The target is odorant binding protein 29 from Cylas formicarius.

Target sequence: MRAFILFAFVYSVTCQMKFSPEDLQIIMKHNPECQKESNAQQSMIMGVIQGQFVEDPALKKHILCLGKKLNYIDEDGKFDADVIREKLAQSISDSGKIEDLIGKCLTEKETAEETAYQSIKCMFDNLK

Starting minibinder: SDEFKLALYELAAQGTEAAIREALRIAQRKLKEHEGDPESDDYQEYDFLVQYFQMELAAALAQ

In silico complex, binder last:
Amino acid sequence: MRAFILFAFVYSVTCQMKFSPEDLQIIMKHNPECQKESNAQQSMIMGVIQGQFVEDPALKKHILCLGKKLNYIDEDGKFDADVIREKLAQSISDSGKIEDLIGKCLTEKETAEETAYQSIKCMFDNLK
Amino acid sequence: SDEFKLALYELAAQGTEAAIREALRIAQRKLKEHEGDPESDDYQEYDFLVQYFQMELAAALAQ
């Protein structure tokens, strides 16, 4: 257990994003369309699932495109907090935690692309 | 079908190495079956699942 504690800490840092079945279906169906629009490389897109958020405008455009398909954010960078709250409630029972995450992570940035990118990065960093 | 792809996802979601390897094996077979039509929805969707399951397997083996 004692040596395992150090190993478990390393394992806990290496996590992968999980999707609801509904979100996965939308992502699978629209990833090629969004990739054509964004020109993001597949390796960067898959890196997001592993928590690798490279600073690349194509990746940010890709995240925005998928966020729009999922109805989380519009093309002007405006979040649908009700949709996002409902999604978070599927895995988080503490409504105070949900509202804290929304307040912390759903913040507008200079562009819709940056808004989408930073919001998903914030969610990943606070939910891993 | 969409249901089949979601069933593969749910199989891998069990989280054991054996379940992830089985989901990956099936997704790889399906991807190969569609290799003649790389612009098809099925090819592109199984390509996504193969990459996703490969990453899940790598995470499971990193223990």

All structures and binding effects here are model predictions, so experiments might show something different.

Q: Taking the starting binder as the reference, is complex formation favoured or disfavoured by Y to Q at position 9 and E to F at position 45?

A: Strongly disfavoured, as predicted. In the reference, binder Y9 hydrogen-bonds to the target's F19 backbone and rests on its L24, while binder E45 forms a salt bridge with target K29. The variant has no reliable placement, and neither substitution can be blamed alone.

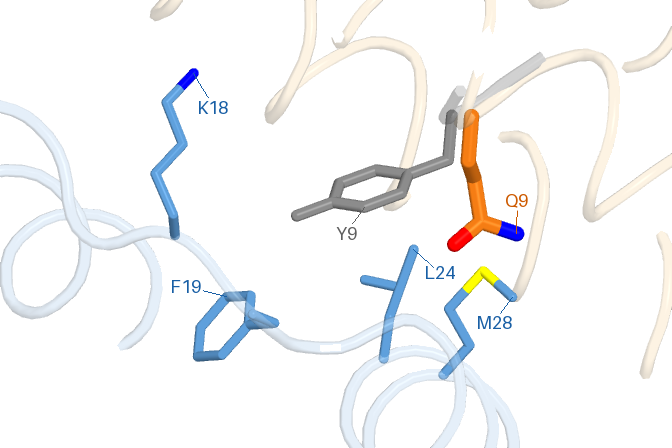
Y to Q at position 9, overlaid on the reference pose, with the old side chain gray, the new one orange and target F19, L24 and M28 blue. Throughout, dashed lines are the polar contacts of just the one model drawn; the text follows the consensus of the predictions, so the two can differ.

Q: How would you characterise binding after E to L at position 45 and Q to E at position 63?

A: Predicted binding is greatly impaired. No dependable complex emerges. Leucine cannot pair with the charge of target K29, a plausible cost, though binder Q63 also had a contact, with target Y11.

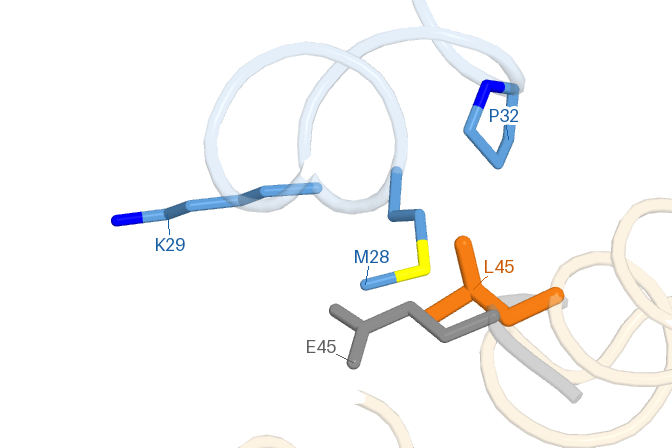
E to L at position 45, with target M28, K29 and P32.

Q: After Y to R at position 9 and A to M at position 59, does the binder bind more or less avidly?

A: Less avidly, the model suggests. Binder R9 hydrogen-bonds to target P21 and Q25 instead of F19, and binder M59 reaches target V13 and Q16. These gains may not offset losing the aromatic ring and the hold of binder D2 and L6 on target Q25.

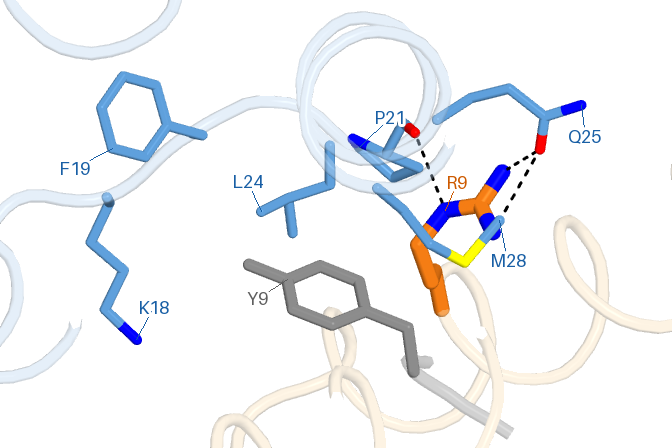
Y to R at position 9, with target F19, P21, L24 and Q25.

Q: True or false: F to I at position 48 and Q to R at position 63 weaken binding?

A: True, predicted binding is much weaker. Binder F48 lies against target I27, M28 and M46, a hydrophobic patch that the smaller isoleucine may fill poorly. The variant's own contacts are too uncertain to check this.

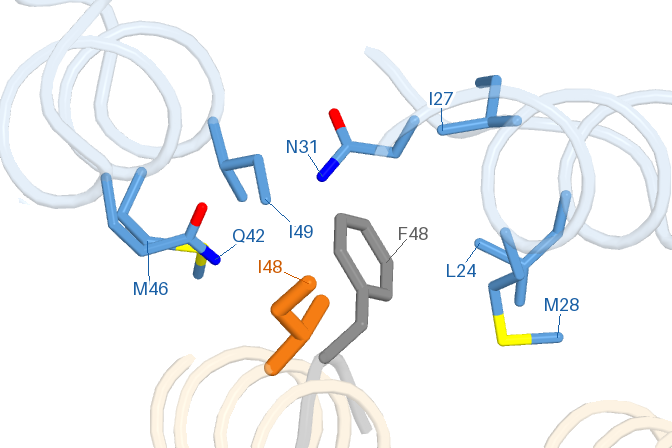
F to I at position 48, with target I27, M28 and M46.

Q: Do D to K at position 2 and K to A at position 5 favour or disfavour the complex?

A: They disfavour it in the model. Binder K2 gives up the salt bridge to target K29 and the hydrogen bond to target Q25, while the short A5 only grazes target M28.

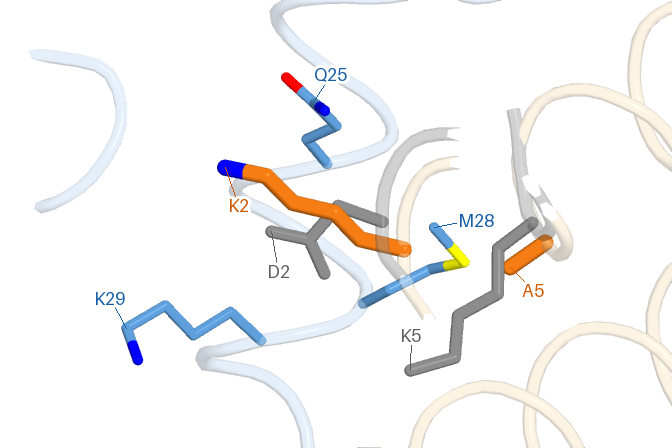
D to K at position 2 and K to A at position 5, with target Q25, M28 and K29.

Q: What is the binding outcome of E to Y at position 45 and Y to V at position 52?

A: Severely impaired binding is predicted, with no trustworthy pose. Valine lacks the reach and hydroxyl of binder Y52, which meets target F19 and I49 and hydrogen-bonds to the target's M17 backbone. The charge at position 45 also disappears.

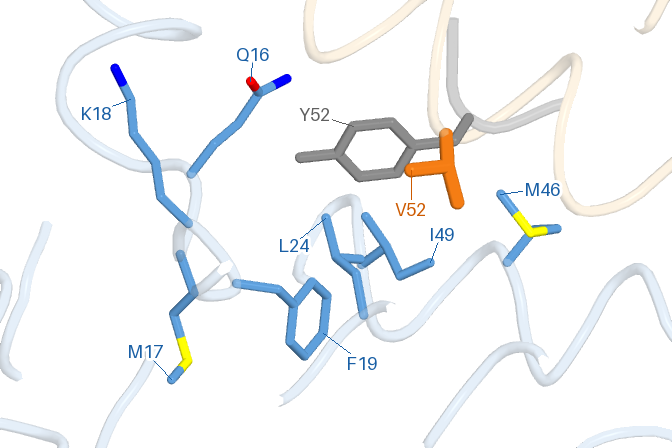
Y to V at position 52, with target M17, F19 and I49.

Q: Is binding more or less avid after K to R at position 5 and Q to E at position 51?

A: More avid, by prediction, and this design becomes the reference. Binder E51 stays against target M46 and gains a hydrogen bond to target Q42. That may outweigh the fainter contact of binder R5 with target M28.

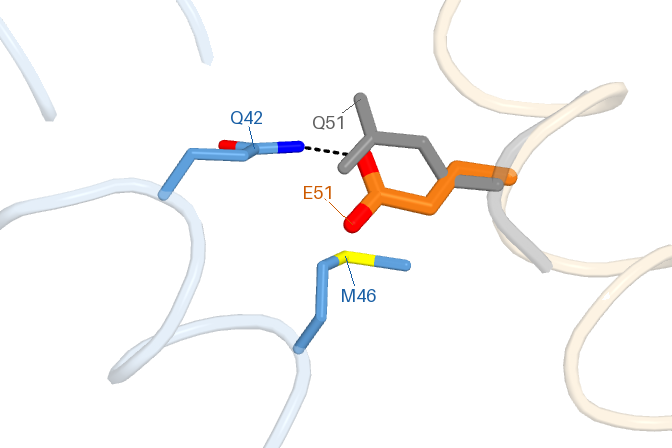
Q to E at position 51, with target Q42 and M46.

Q: True or false: M to G at position 55 and E to R at position 56 make a weaker binder?

A: False, it is predicted to be stronger and becomes the reference. The local contacts do not explain this: binder G55 loses methionine's packing against target M46, I49 and Q50, and binder R56 puts a positive charge beside target K18. The pose shifts, however, bringing binder A13 onto target P21 and binder F48 onto target I49.

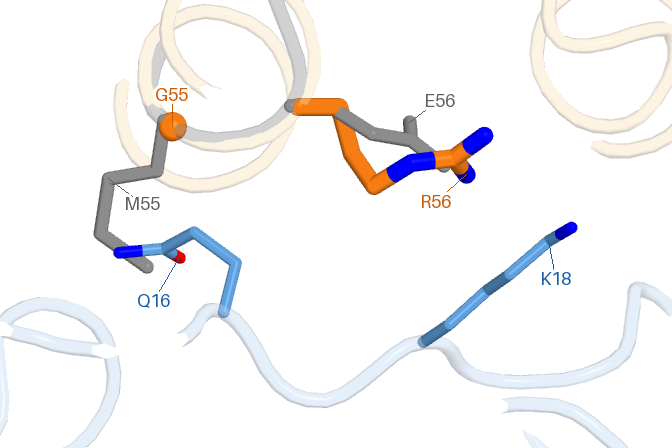
M to G at position 55 and E to R at position 56, overlaid in the new pose with target Q16 and K18.

Q: Is association favoured or disfavoured by E to I at position 10 and D to E at position 41?

A: Heavily disfavoured in the prediction. In the reference, binder E10 touches target P21 and binder D41 touches target P32. The variant cannot be placed with confidence, and these contacts do not explain so large a loss.

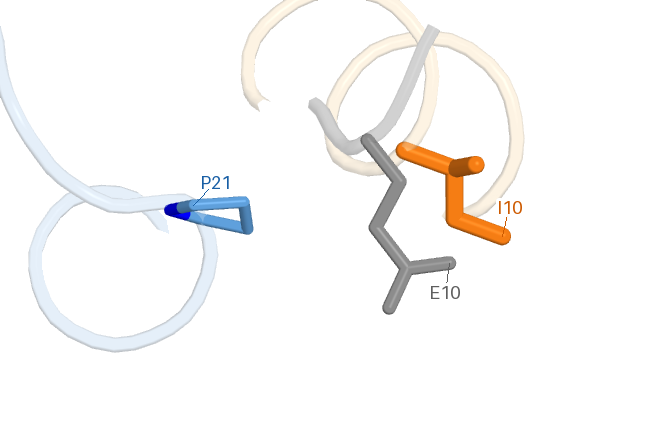
E to I at position 10, overlaid on the reference pose with target P21.

Q: How does binding fare with Y to F at position 9 and E to K at position 10?

A: Predicted binding improves, making this the reference. Binder F9 covers target P21, L24, Q25 and M28 as tyrosine did, and binder K10 adds a salt bridge to target E22, a plausible source of the gain. The pose also shifts, restoring the bridge from binder E45 to target K29.

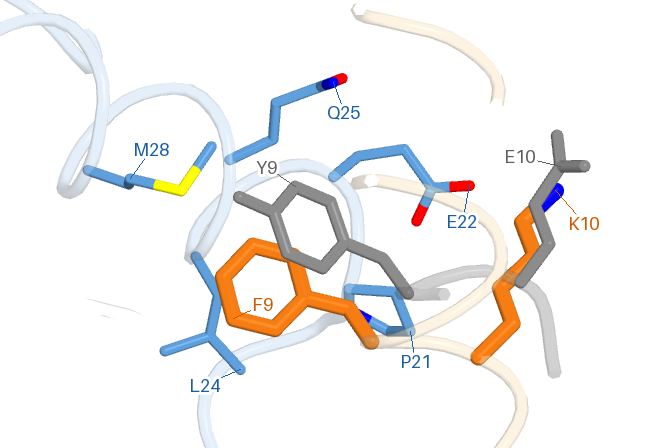
Y to F at position 9 and E to K at position 10, with target P21, E22, L24 and M28.

Q: After E to Y at position 45 and F to L at position 48, is the target held more or less avidly?

A: Far less avidly, as modelled. Binder Y45 touches target K29 but cannot form a salt bridge, and binder L48 keeps target M28 and M46 but misses I27. The shifted pose also takes binder R5 off target M28.

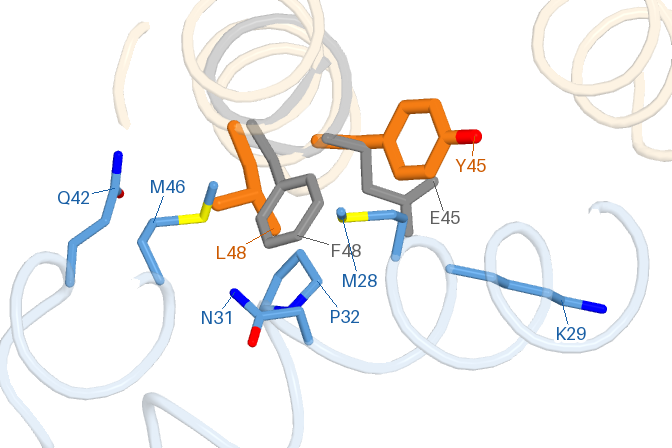
E to Y at position 45 and F to L at position 48, overlaid in the new pose with target M28, K29 and M46.

Q: True or false: L to S at position 6 and G to P at position 55 weaken binding?

A: True, much weaker binding is expected, and the pose is unresolved. Serine probably cannot cover target P21, E22 and Q25 as binder L6 does, and proline may distort the binder's third helix.

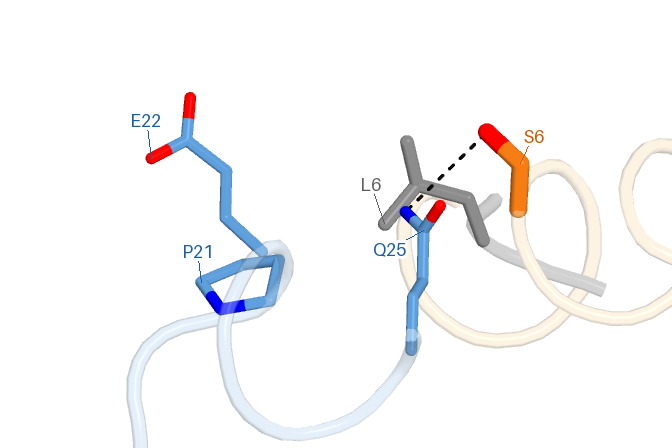
L to S at position 6, with target P21, E22 and Q25.

Q: Do D to E at position 2 and L to Y at position 6 favour or disfavour complex formation?

A: They are predicted to disfavour it sharply. Binder E2 keeps its charge yet loses the bridge to target K29. The pose moves, perhaps to fit the bulkier Y6, and the bridges from binder K10 and E45 break too.

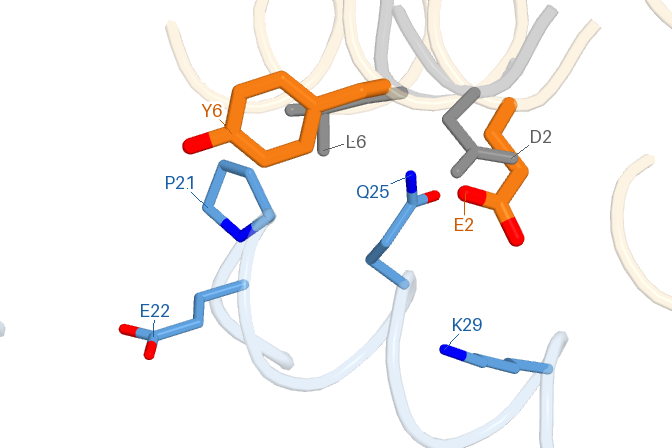
D to E at position 2 and L to Y at position 6, with target P21, E22, Q25 and K29.

Q: How would you characterise the effect of F to I at position 9 and E to P at position 45?

A: Computed binding is greatly impaired. Binder I9 does not reach target M28 as the ring did. Binder P45 loses the bridge to target K29 and may strain its own helix.

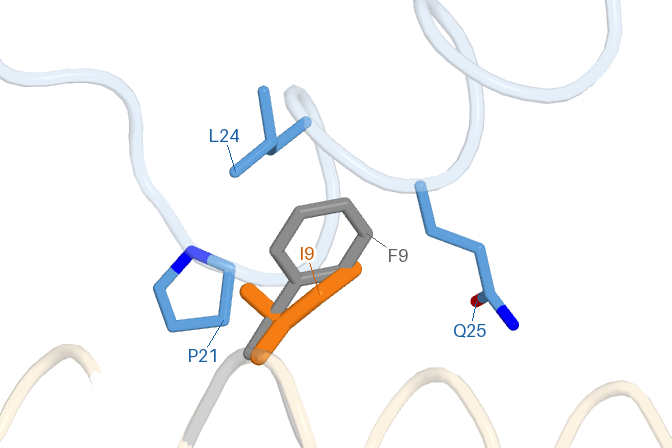
F to I at position 9, overlaid in the new pose with target P21, L24 and Q25.

Q: With K to G at position 10 and F to M at position 48, is binding more or less avid?

A: Much less avid, the prediction suggests, with no convincing pose. Glycine cannot bridge to target E22, and flexible methionine may replace the flat ring of binder F48 poorly.

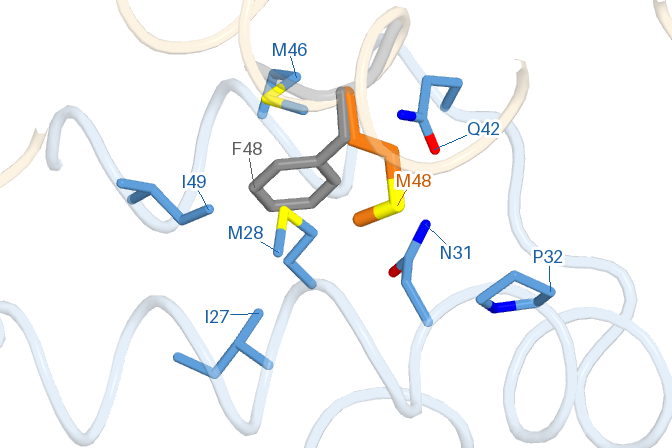
F to M at position 48, overlaid on the reference pose with target I27, M28, N31 and M46.

Q: True or false: F to Q at position 9 and Y to F at position 52 make a weaker binder?

A: True, far weaker in the model, which finds no reliable arrangement. Polar glutamine probably suits target P21, L24 and M28 less well than a ring, although the lost hydroxyl of binder Y52 may matter too.

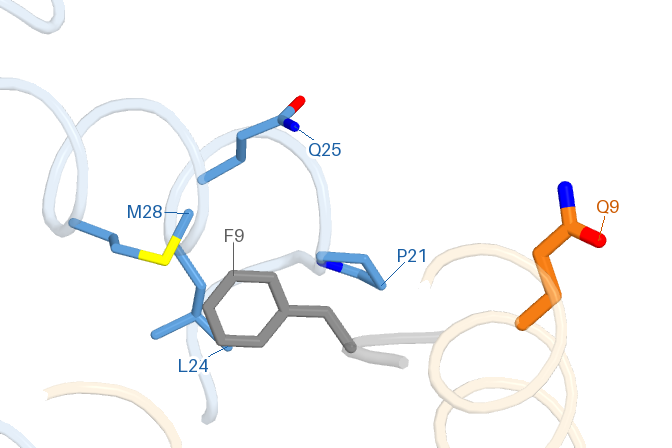
F to Q at position 9, overlaid on the reference pose with target P21, L24 and M28.

Q: Is the complex favoured or disfavoured by L to H at position 6 and R to K at position 56?

A: Disfavoured, as computed. Binder H6 keeps leucine's neighbours and adds a backbone hydrogen bond with target Q25, while binder K56 makes no lasting contact. The cost may lie elsewhere, as binder K10 and E51 lose their polar links to target E22 and Q42.

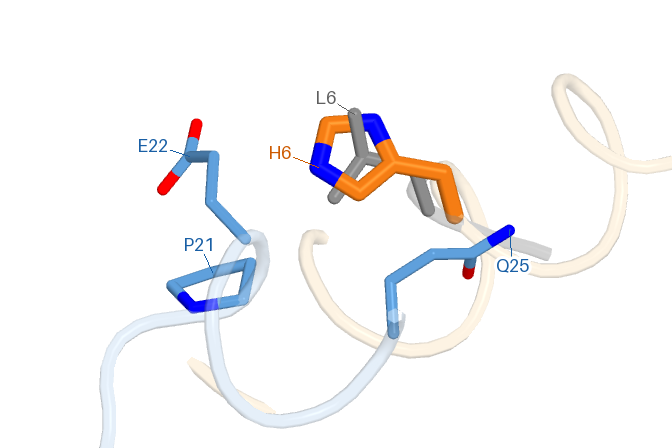
L to H at position 6, with target P21, E22 and Q25.

Q: What happens to binding with D to N at position 2 and F to N at position 48?

A: It is predicted to be severely impaired. The binder sits differently, with neither asparagine in steady contact. Losing both the charge facing target K29 and the ring against target I27, M28 and M46 probably undermines the reference pose.

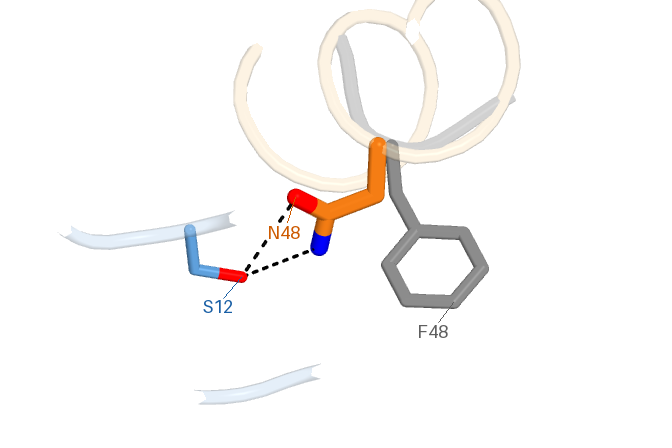
F to N at position 48, overlaid in the new pose with target S12.

Q: After E to Q at position 45 and Y to K at position 52, does the binder bind more or less avidly?

A: Far less avidly, by prediction. It adopts another pose, in which neither new residue engages the target consistently. Glutamine offers no charge to target K29, and lysine is likely a poor match for target L24 and I49.

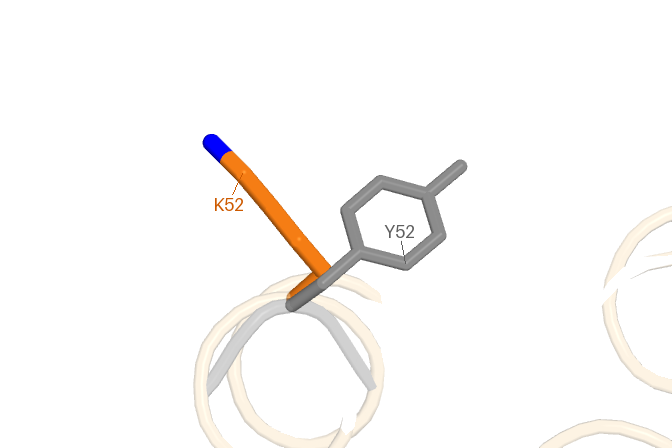
Y to K at position 52, overlaid in the new pose.

The best design combines K to R at position 5, Y to F at position 9, E to K at position 10, Q to E at position 51, M to G at position 55 and E to R at position 56. It is predicted to bind far better than the starting binder, through a confidently modelled interface.

Final sequence: SDEFRLALFKLAAQGTEAAIREALRIAQRKLKEHEGDPESDDYQEYDFLVEYFQGRLAAALAQ

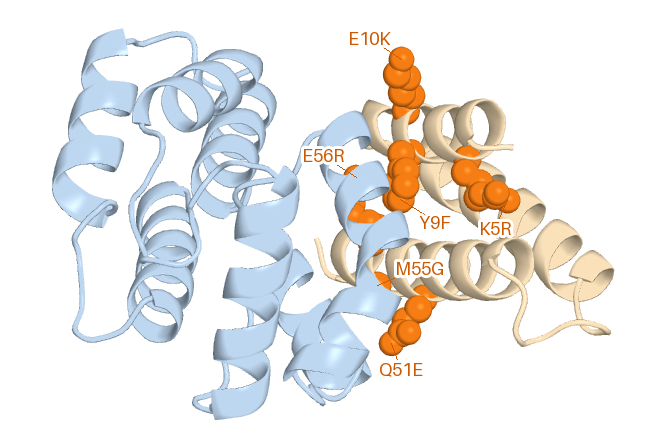
The final complex, with the target pale blue, the binder pale orange and side chains that differ from the start as orange spheres.

Q: What does this target want from a binder?

A: The predictions favour a hydrophobic centre on the binder's first and third helices. Aromatic F9, F48 and Y52, helped by L6 and L49, cover target P21, L24, I27, M28, M46 and I49. Around it they favour matched polar partners: binder D2 and E45 for target K29, binder K10 for target E22, and binder E51 for target Q42.

Designs fare worse when they lose a ring at position 9, 48 or 52, replace D2, L6 or E45, or put proline in the third helix. Even glutamate at position 2 does not guarantee its salt bridge. Because the substitutions come in pairs, each single-position preference remains an inference.